# Side-chain swaps in a minibinder against protein-L-isoaspartate O-methyltransferase

The target is protein-L-isoaspartate O-methyltransferase: MAEDDKVFRRARERLVERLKSLGYIRSNRVAEAMLKVPRHEFVPEDLRDRAYVDSPLPIGRGQTISAPHMVAIMTELLDPRPGHKVLEVGAGSGYHAAVVAELVKPDGRVITVERIPELADFARNNLKKTGYDRFVKVLVGDGTKGYPPEAPYDRILVTAGAPDVPESLLEQLKPGGKMVIPVGDRHMQELWLVEKTEDGEIRRRRHGGCAFVPLIGEEGFQEPES

The starting binder is a minibinder of 84 residues: EKFYFVTNFSNLKHVKNEDSMKLLLYAFHFLIREDDSKETIEKLKELYKKIKNKEFLEEIIQYFGITDKEKIKRFYEIVESGLQ

The predicted pose of the binder on its target:
Amino acid sequence: MAEDDKVFRRARERLVERLKSLGYIRSNRVAEAMLKVPRHEFVPEDLRDRAYVDSPLPIGRGQTISAPHMVAIMTELLDPRPGHKVLEVGAGSGYHAAVVAELVKPDGRVITVERIPELADFARNNLKKTGYDRFVKVLVGDGTKGYPPEAPYDRILVTAGAPDVPESLLEQLKPGGKMVIPVGDRHMQELWLVEKTEDGEIRRRRHGGCAFVPLIGEEGFQEPES
Amino acid sequence: EKFYFVTNFSNLKHVKNEDSMKLLLYAFHFLIREDDSKETIEKLKELYKKIKNKEFLEEIIQYFGITDKEKIKRFYEIVESGLQ
């Protein structure tokens, strides 16, 4: 039973109010999206009581659900709009995809590529029980190569740290599109906003330091040496 | 534009300087990413030797929501082994 009780709803309201007061949520659209998406349905069962603490939480296989403030920052930078087609690289729990889905529905879609099959199943289950599977398609694969069959994308969201912007993602971004991606080494990155102009010029702006799990794939980091 | 960091440090009593921040970040990689590489382990030991604060270790575990008792035990064993 995917039920939103009064305790979780109040905790979510307090979280959103705090994120607004700290300047991480800047628009009513993002505030409303994060109020609607029941984050506690996207964390492991034993962590539901921590879903509205502003921290990253483990979801297995060395991966996380990103901290709420990071989801807010990235979503504000990404600026998804109704009708947009969005590529996400790194589905994780499916939570960020669901937040983006609220911003692009009813005609928009999120396609998310997850490297780890067990996490893809976790994301699909979470999306189904919350009804966001209508707007979010989860694929298993190497997200550093994007997903050419649905390209180009209005927006690209990368939720893992890359050594540089993957060329495949740049190619799959529409003219006028935006990509949000952490870029740096395996331990620390800077959050980048990448914009492709209408005539195809690539512009990059840095928006602060961050630490994400490494983006593993052909155009990302290679598996760590032992 | 504001400088943002992954962790909202205002909620963390013991993050006071660059070393404590780095200990938190390497703890993230060890506890959540399950990165038990030699580099990560040696950095944890090195940083804890400078900090030597068991209350901070407890704060880190609570902050990241770690409940796996074996992982917690191994984390303590690693960081405390650097004190020898």

The site consists largely of target loops and strands. On one side, Pro56, Pro58 and Thr64 offer a mostly nonpolar surface, with Arg50 and Ser55 available for hydrogen bonds. On the other lie His187, Met188 and the stretch from Gly209 to Pro214. The binder's first helix spans both parts, using residues from Leu25 to Arg33. Its third helix brings Tyr63 and Phe64 against target Pro56, while its N-terminal loop runs past target Gly209, His69 and Ile73.

All structures and outcomes described here are computed predictions, with no binding measurements behind them. Each step makes one swap in the binder and is compared with the baseline, the best design up to that point.

1. Swapping phenylalanine 5 to lysine in the N-terminal loop improves the modelled interface. Phe5 rests against target Met188 and Gly209, whereas the lysine only grazes target Tyr24. Binder Tyr4 also loses its backbone hydrogen bond to target Gly209. These losses do not explain the gain, though a charged residue that favors water may let the loop settle differently. Lys5 enters the baseline.

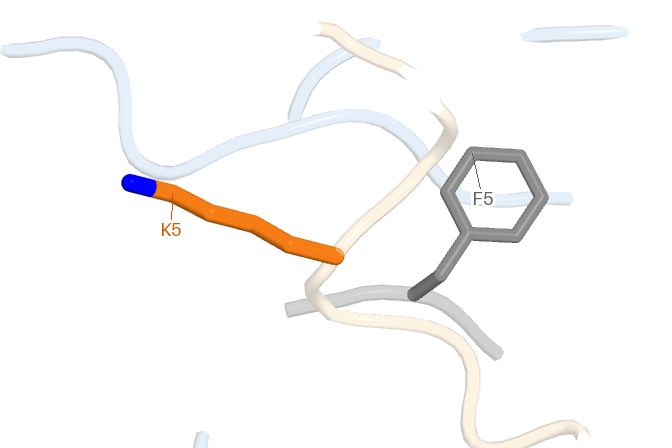
Phenylalanine 5 to lysine, with the old binder laid onto the new pose; close-ups show the old side chain in gray, the new in orange and target residues in blue, though none is near enough to draw here. These views use one predicted model apiece and draw its polar contacts as dashes; some don't hold up in repeat predictions, and the text doesn't count them.

2. With isoleucine 32 changed to leucine in the first helix, predicted affinity is higher. Leucine keeps the contacts with target Pro58 and Thr64 and adds Pro56. Elsewhere, binder Phe28 reaches target Ala211, and binder Arg33 no longer sits near the like charge of target Arg186. Leucine branches farther from the backbone than isoleucine, which probably suits both the helix and the proline surface. The swap is kept.

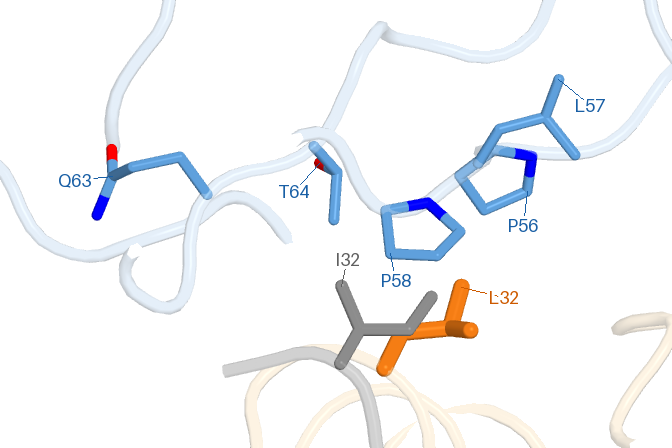
Isoleucine 32 to leucine, with target Pro56, Leu57, Pro58, Gln63 and Thr64.

3. Changing serine 10 to glutamate in the N-terminal loop leaves predicted affinity about the same. In the current baseline, Ser10 forms a hydrogen bond with target Arg18. Glutamate might be expected to pair with that arginine, but it lies against target Leu22 instead. The exchange appears even, and serine stays.

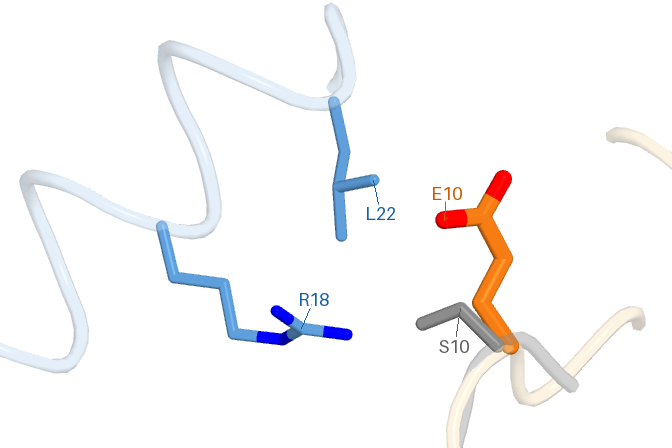
Serine 10 to glutamate, with target Arg18 and Leu22.

4. A swap of serine 10 to phenylalanine performs on a par with the baseline in silico. The bond to target Arg18 disappears, and the ring only brushes target Gly209 and Cys210. Binder Phe9 gains contact with target Ile73, and binder Arg33 with target Gly62, to no net benefit. A large hydrophobic group probably offers little when it finds so little surface to cover. The baseline is unchanged.

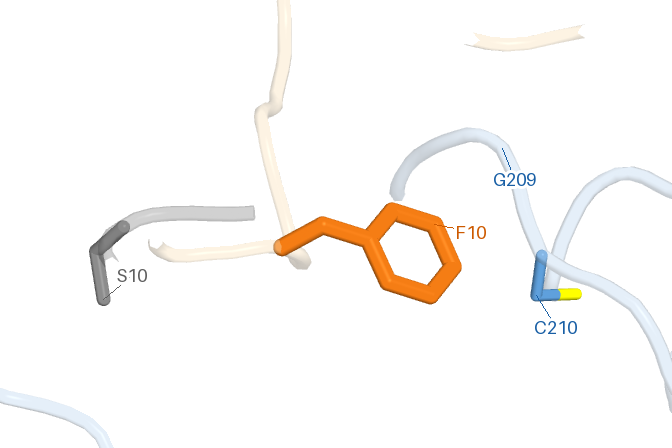
Serine 10 to phenylalanine, with the old binder laid onto the new pose and target Gly209 and Cys210 drawn.

5. On changing phenylalanine 28 to serine in the first helix, the modelled interface deteriorates sharply. Phe28 touches target Pro56, Thr64 and Ala211, linking the two sides of the site. With serine, the binder cannot be placed reliably on the target. A small polar side chain presumably cannot fill the space that the broad ring occupies. Phe28 is retained.

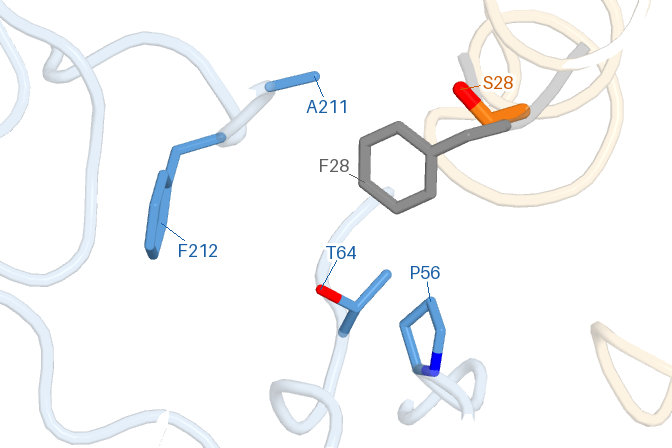
Phenylalanine 28 to serine, with target Pro56, Thor64, Ala211 and Phe212.

6. The neighboring swap, histidine 29 to tyrosine, underperforms by a wide margin in silico. His29 lies against target His187 and forms a hydrogen bond with its backbone. The tyrosine variant yields no trustworthy binding arrangement, so its contacts cannot be read. One possibility is that the longer, hydroxyl-tipped side chain does not fit beside this target loop. His29 stays.

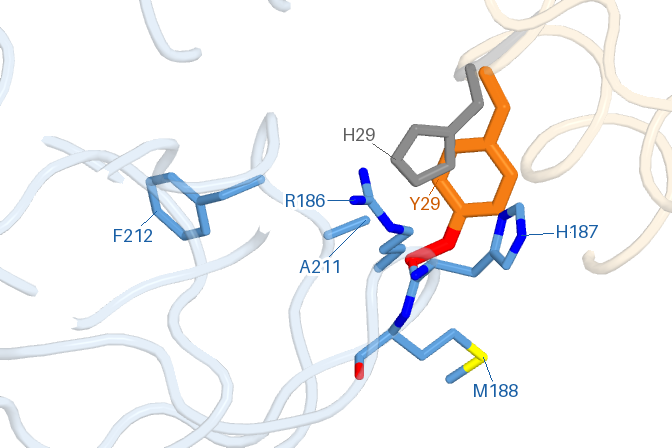
Histidine 29 to tyrosine, with target Arg186, His187, Met188, Ala211 and Phe212.

7. Swapping asparagine 8 to aspartate in the N-terminal loop makes little difference to the modelled interface. Both residues touch target Tyr24 and His69, and both bond to His69 through their own backbone. The hydrogen bond from Asn8 to target Asp54, however, gives way to neighboring negative charges. That would normally be unfavorable, but the preserved contacts may matter more here. Asparagine remains in the baseline.

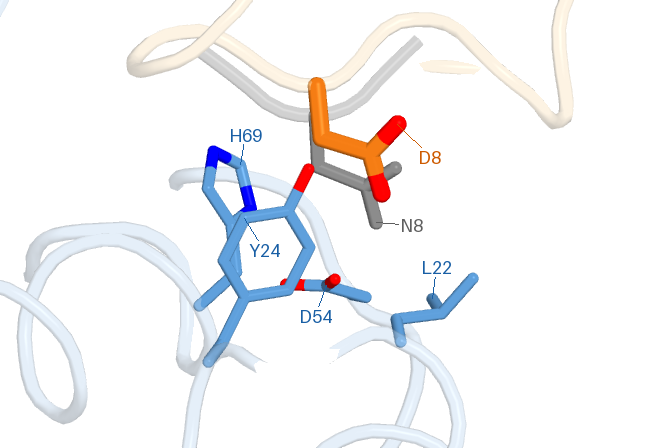
Asparagine 8 to aspartate, with target Leu22, Tyr24, Asp54 and His69.

8. Changing lysine 22 to arginine in the first helix gives a much lower predicted affinity. Either side chain rests against target Met188, and both are positively charged, so the contacts do not account for the drop. Arginine's broader end group may be harder to accommodate. Although chemically conservative, the swap is rejected.

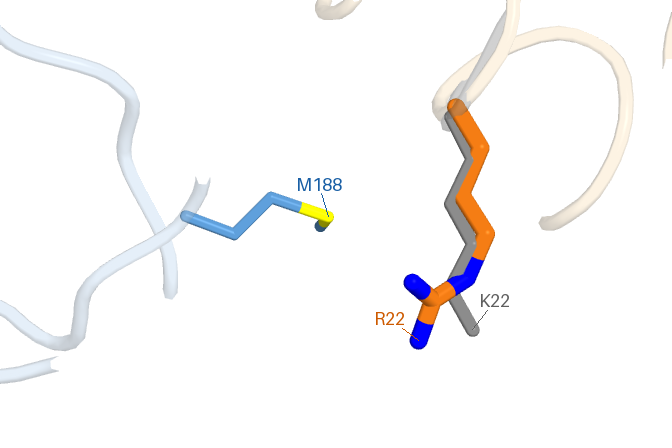
Lysine 22 to arginine, with target Met188.

9. Trimming arginine 33 to alanine, at the end of the first helix, produces a design that outperforms the baseline in silico. Arginine contacts target Val213 and Pro214, while alanine reaches only Val213. Around it, binder Phe28 gains target Val213, binder Val6 gains target Ala211, and binder Glu34 forms a hydrogen bond with the backbone of target Gly62. Binder Leu25 loses its contact with target Ala211. A small, helix-favoring residue plausibly lets its neighbors seat better, and it removes a positive charge from the region of target Arg186. Ala33 joins the baseline.

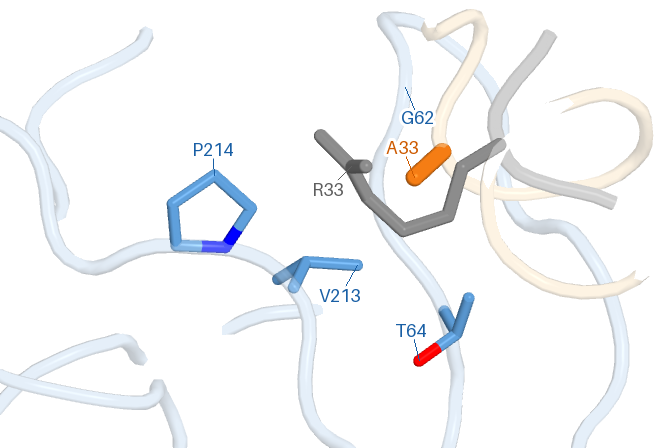
Arginine 33 to alanine, with target Gly62, Thor64, Val213 and Pro214.

10. This step changes histidine 29 to threonine, and the modelled interface deteriorates severely. Where histidine supplies packing and a hydrogen bond at target His187, threonine leaves the binder without a dependable placement. It is short and branched next to the backbone, so it probably cannot cover the same surface as a ring, and it is less favorable in a helix. The baseline keeps histidine.

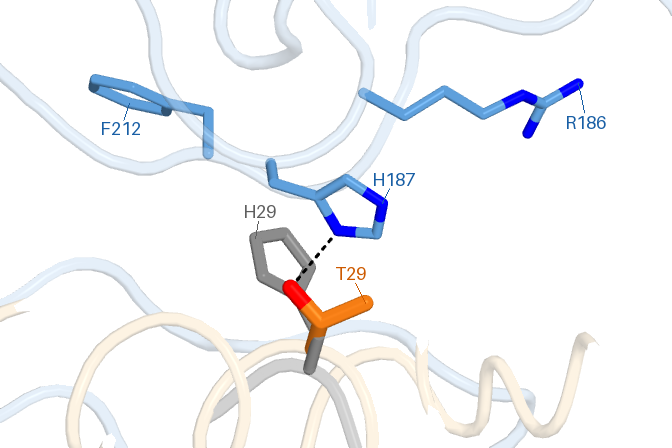
Histidine 29 to threonine, with target Arg186, His187 and Phe212.

11. After a swap of leucine 25 to valine in the first helix, predicted affinity is higher. Leucine touches target His187 and Met188; valine keeps Met188 and trades His187 for Ala211. Binder Val6 and Phe28 lose their own contacts with target Ala211, and binder Ala33 parts from target Val213. The compact valine may fit better between Met188 and Ala211, though the contacts alone do not settle the reason. Val25 is adopted.

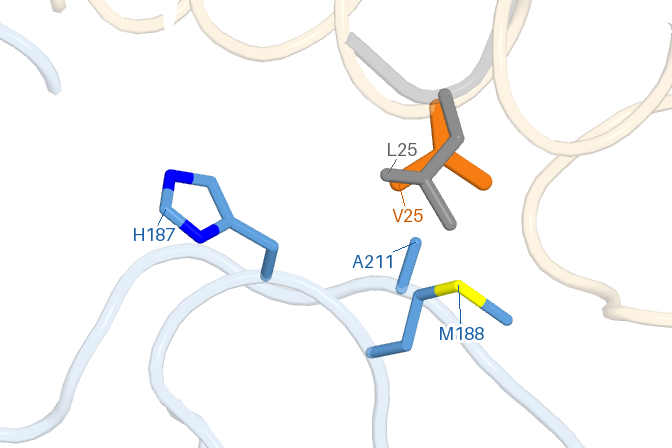
Leucine 25 to valine, with target His187, Met188 and Ala211.

12. Changing glutamate 34 to asparagine, in the loop after the first helix, roughly matches the baseline in silico. Asparagine still lies against target Gly62 but lacks glutamate's hydrogen bond to that residue's backbone. The bond therefore seems to contribute little, perhaps because water can replace it. Glu34 stays.

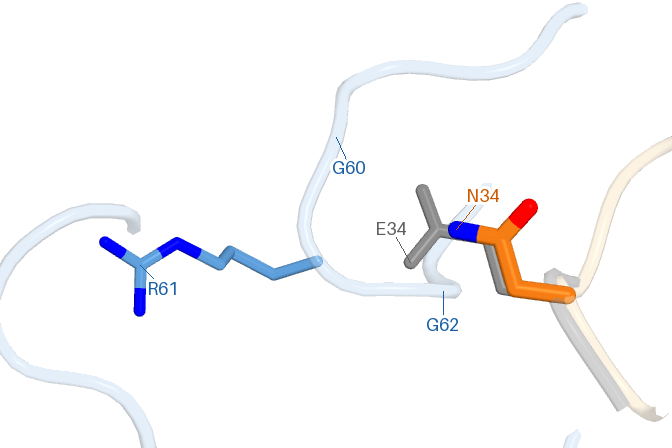
Glutamate 34 to asparagine, with target Gly60, Arg61 and Gly62.

13. With serine 10 changed to alanine, predicted affinity holds about level. In this baseline, the serine's hydrogen bond goes to the backbone of target Asp54. Alanine has no hydroxyl and makes only glancing contact with target Asp54 and His69. Together with the glutamate and phenylalanine results, this suggests a permissive position. The swap is not adopted.

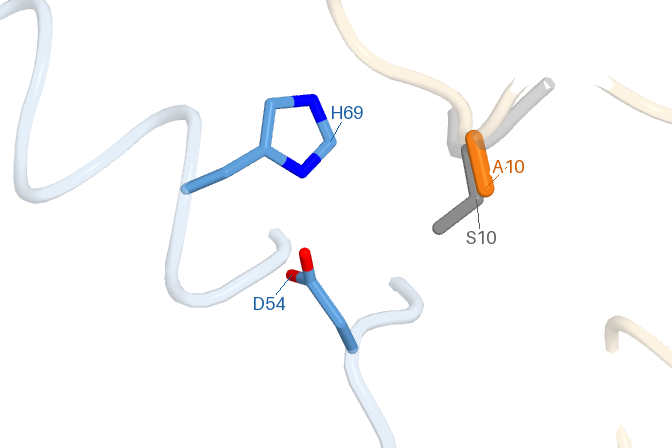
Serine 10 to alanine, with target Asp54 and His69.

14. Swapping histidine 29 to phenylalanine leaves the modelled interface about as good as before. The hydrogen bond to the backbone of target His187 is gone, but the ring still meets that residue and also reaches target Phe212 and Val213. Binder Val6 gains target Ala211 and binder Asn8 gains target Phe212, while binder Phe28 loses target Val213. Added packing appears to offset the missing bond. This points to the hydroxyl as tyrosine's difficulty in step 6, although that swap was made on an earlier baseline. His29 is kept.

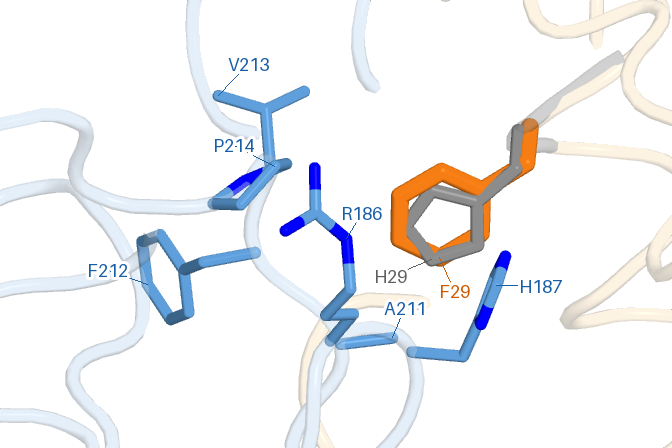
Histidine 29 to phenylalanine, with target Arg186, His187 and Ala211 through Pro214.

15. Changing aspartate 35 to proline, in the loop after the first helix, lowers predicted affinity. Asp35 forms a hydrogen bond with target His187, whereas proline makes no consistent contact with the target. The bond from binder Glu34 to target Gly62 also disappears, but step 12 suggests that this costs little. Loss of the His187 bond and proline's restriction of the backbone are the likelier causes. Asp35 remains.

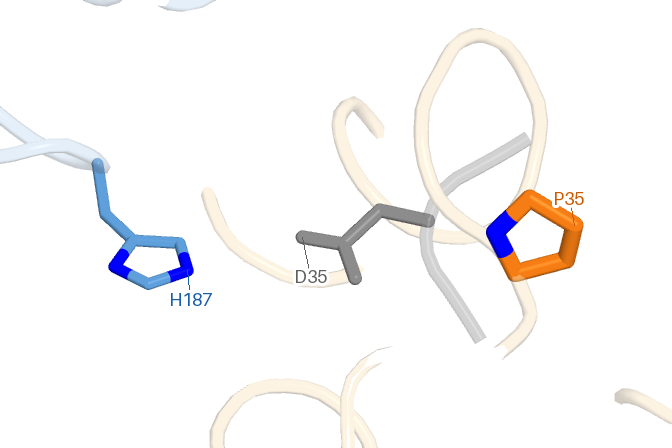
Aspartate 35 to proline, with target His187.

16. A swap of phenylalanine 28 to isoleucine underperforms heavily in silico. In the baseline, the ring meets target Pro56, Thr64 and Val213; isoleucine finds no lasting partner on the target. The N-terminal loop shifts too. Binder Val6 trades target Cys210 for Met70 and Gly208, and binder Asn8 moves to target Tyr24, giving up Met70 and a hydrogen bond to the Ala211 backbone. Hydrophobicity alone seems insufficient at position 28, where the ring's reach and flat shape probably matter. The swap is discarded.

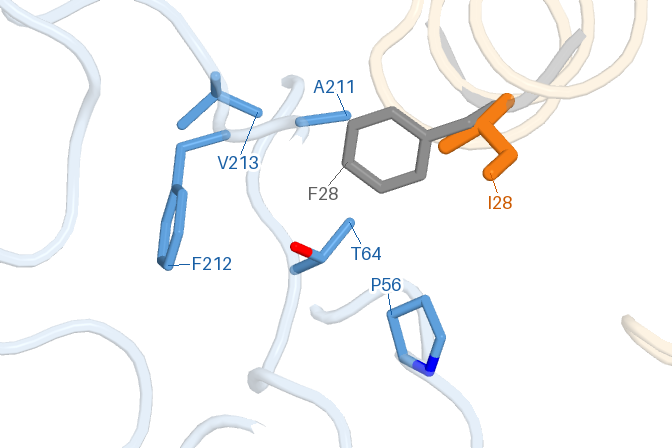
Phenylalanine 28 to isoleucine, with target Pro56, Thor64, Ala211, Phe212 and Val213.

17. On changing glutamate 34 to tyrosine, the modelled interface deteriorates. Tyrosine lies against target Arg61 and Gly62 but makes no hydrogen bond to the Gly62 backbone. Asparagine gives up both that bond and the negative charge without penalty, so the bulky ring is the more likely burden at this target loop. The baseline keeps Glu34.

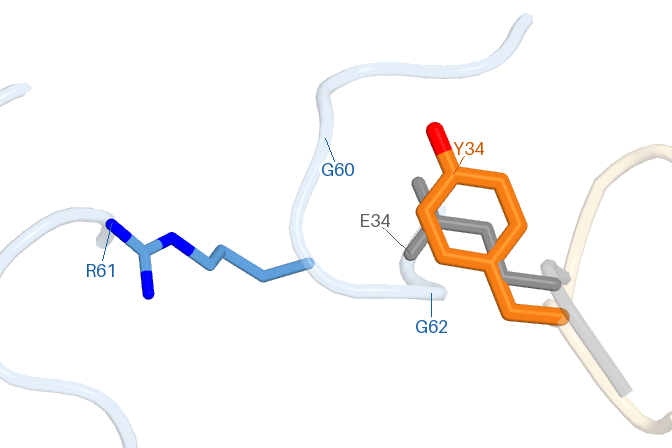
Glutamate 34 to tyrosine, with target Gly60, Arg61 and Gly62.

The best design overall is the baseline set in step 11. It combines phenylalanine 5 to lysine, leucine 25 to valine, isoleucine 32 to leucine and arginine 33 to alanine. It far outperforms the starting binder in silico, and its interface is predicted with confidence.

Its sequence is: EKFYKVTNFSNLKHVKNEDSMKLLVYAFHFLLAEDDSKETIEKLKELYKKIKNKEFLEEIIQYFGITDKEKIKRFYEIVESGLQ

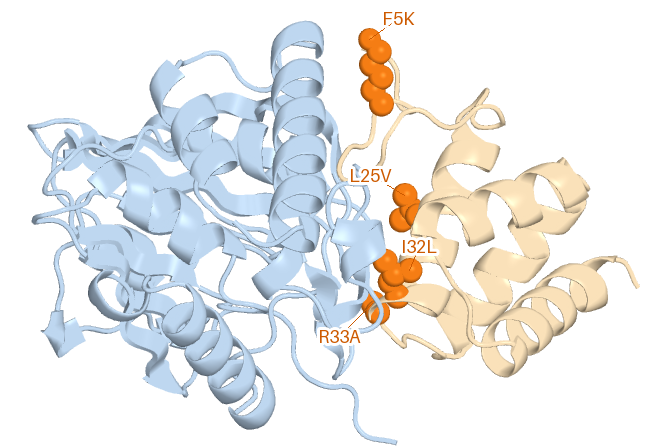
The whole final complex, with the target in pale blue, the binder in pale orange and the side chains that differ from the start as orange spheres.

Against this target, the predictions favor a binder whose first helix fits closely across the site. Position 28 calls for phenylalanine against target Pro56, Thor64 and Val213, and neither serine nor isoleucine substitutes. Position 29 takes histidine or phenylalanine beside target His187, but not tyrosine or threonine. Leucine at 32 suits the target's Pro56 to Pro58 stretch, and valine at 25 suits target Met188 and Ala211. Lysine at 22 and alanine at 33 are each preferred to arginine.

Around that helix, the models favor aspartate at 35 for its hydrogen bond to target His187, and glutamate or asparagine at 34 beside target Gly62. Proline at 35 and tyrosine at 34 are best avoided. In the N-terminal loop, lysine is preferred to phenylalanine at 5, while positions 8 and 10 tolerate the swaps tried. The final model also has binder Thr7 bonded to the backbone of target Gly209, binder Phe9, Tyr63 and Phe64 around target Pro56, and binder Tyr26, Glu39 and Thr40 around target His187, although no step tests these positions. Overall, the predictions reward side chains of suitable shape and size more consistently than they reward added contacts.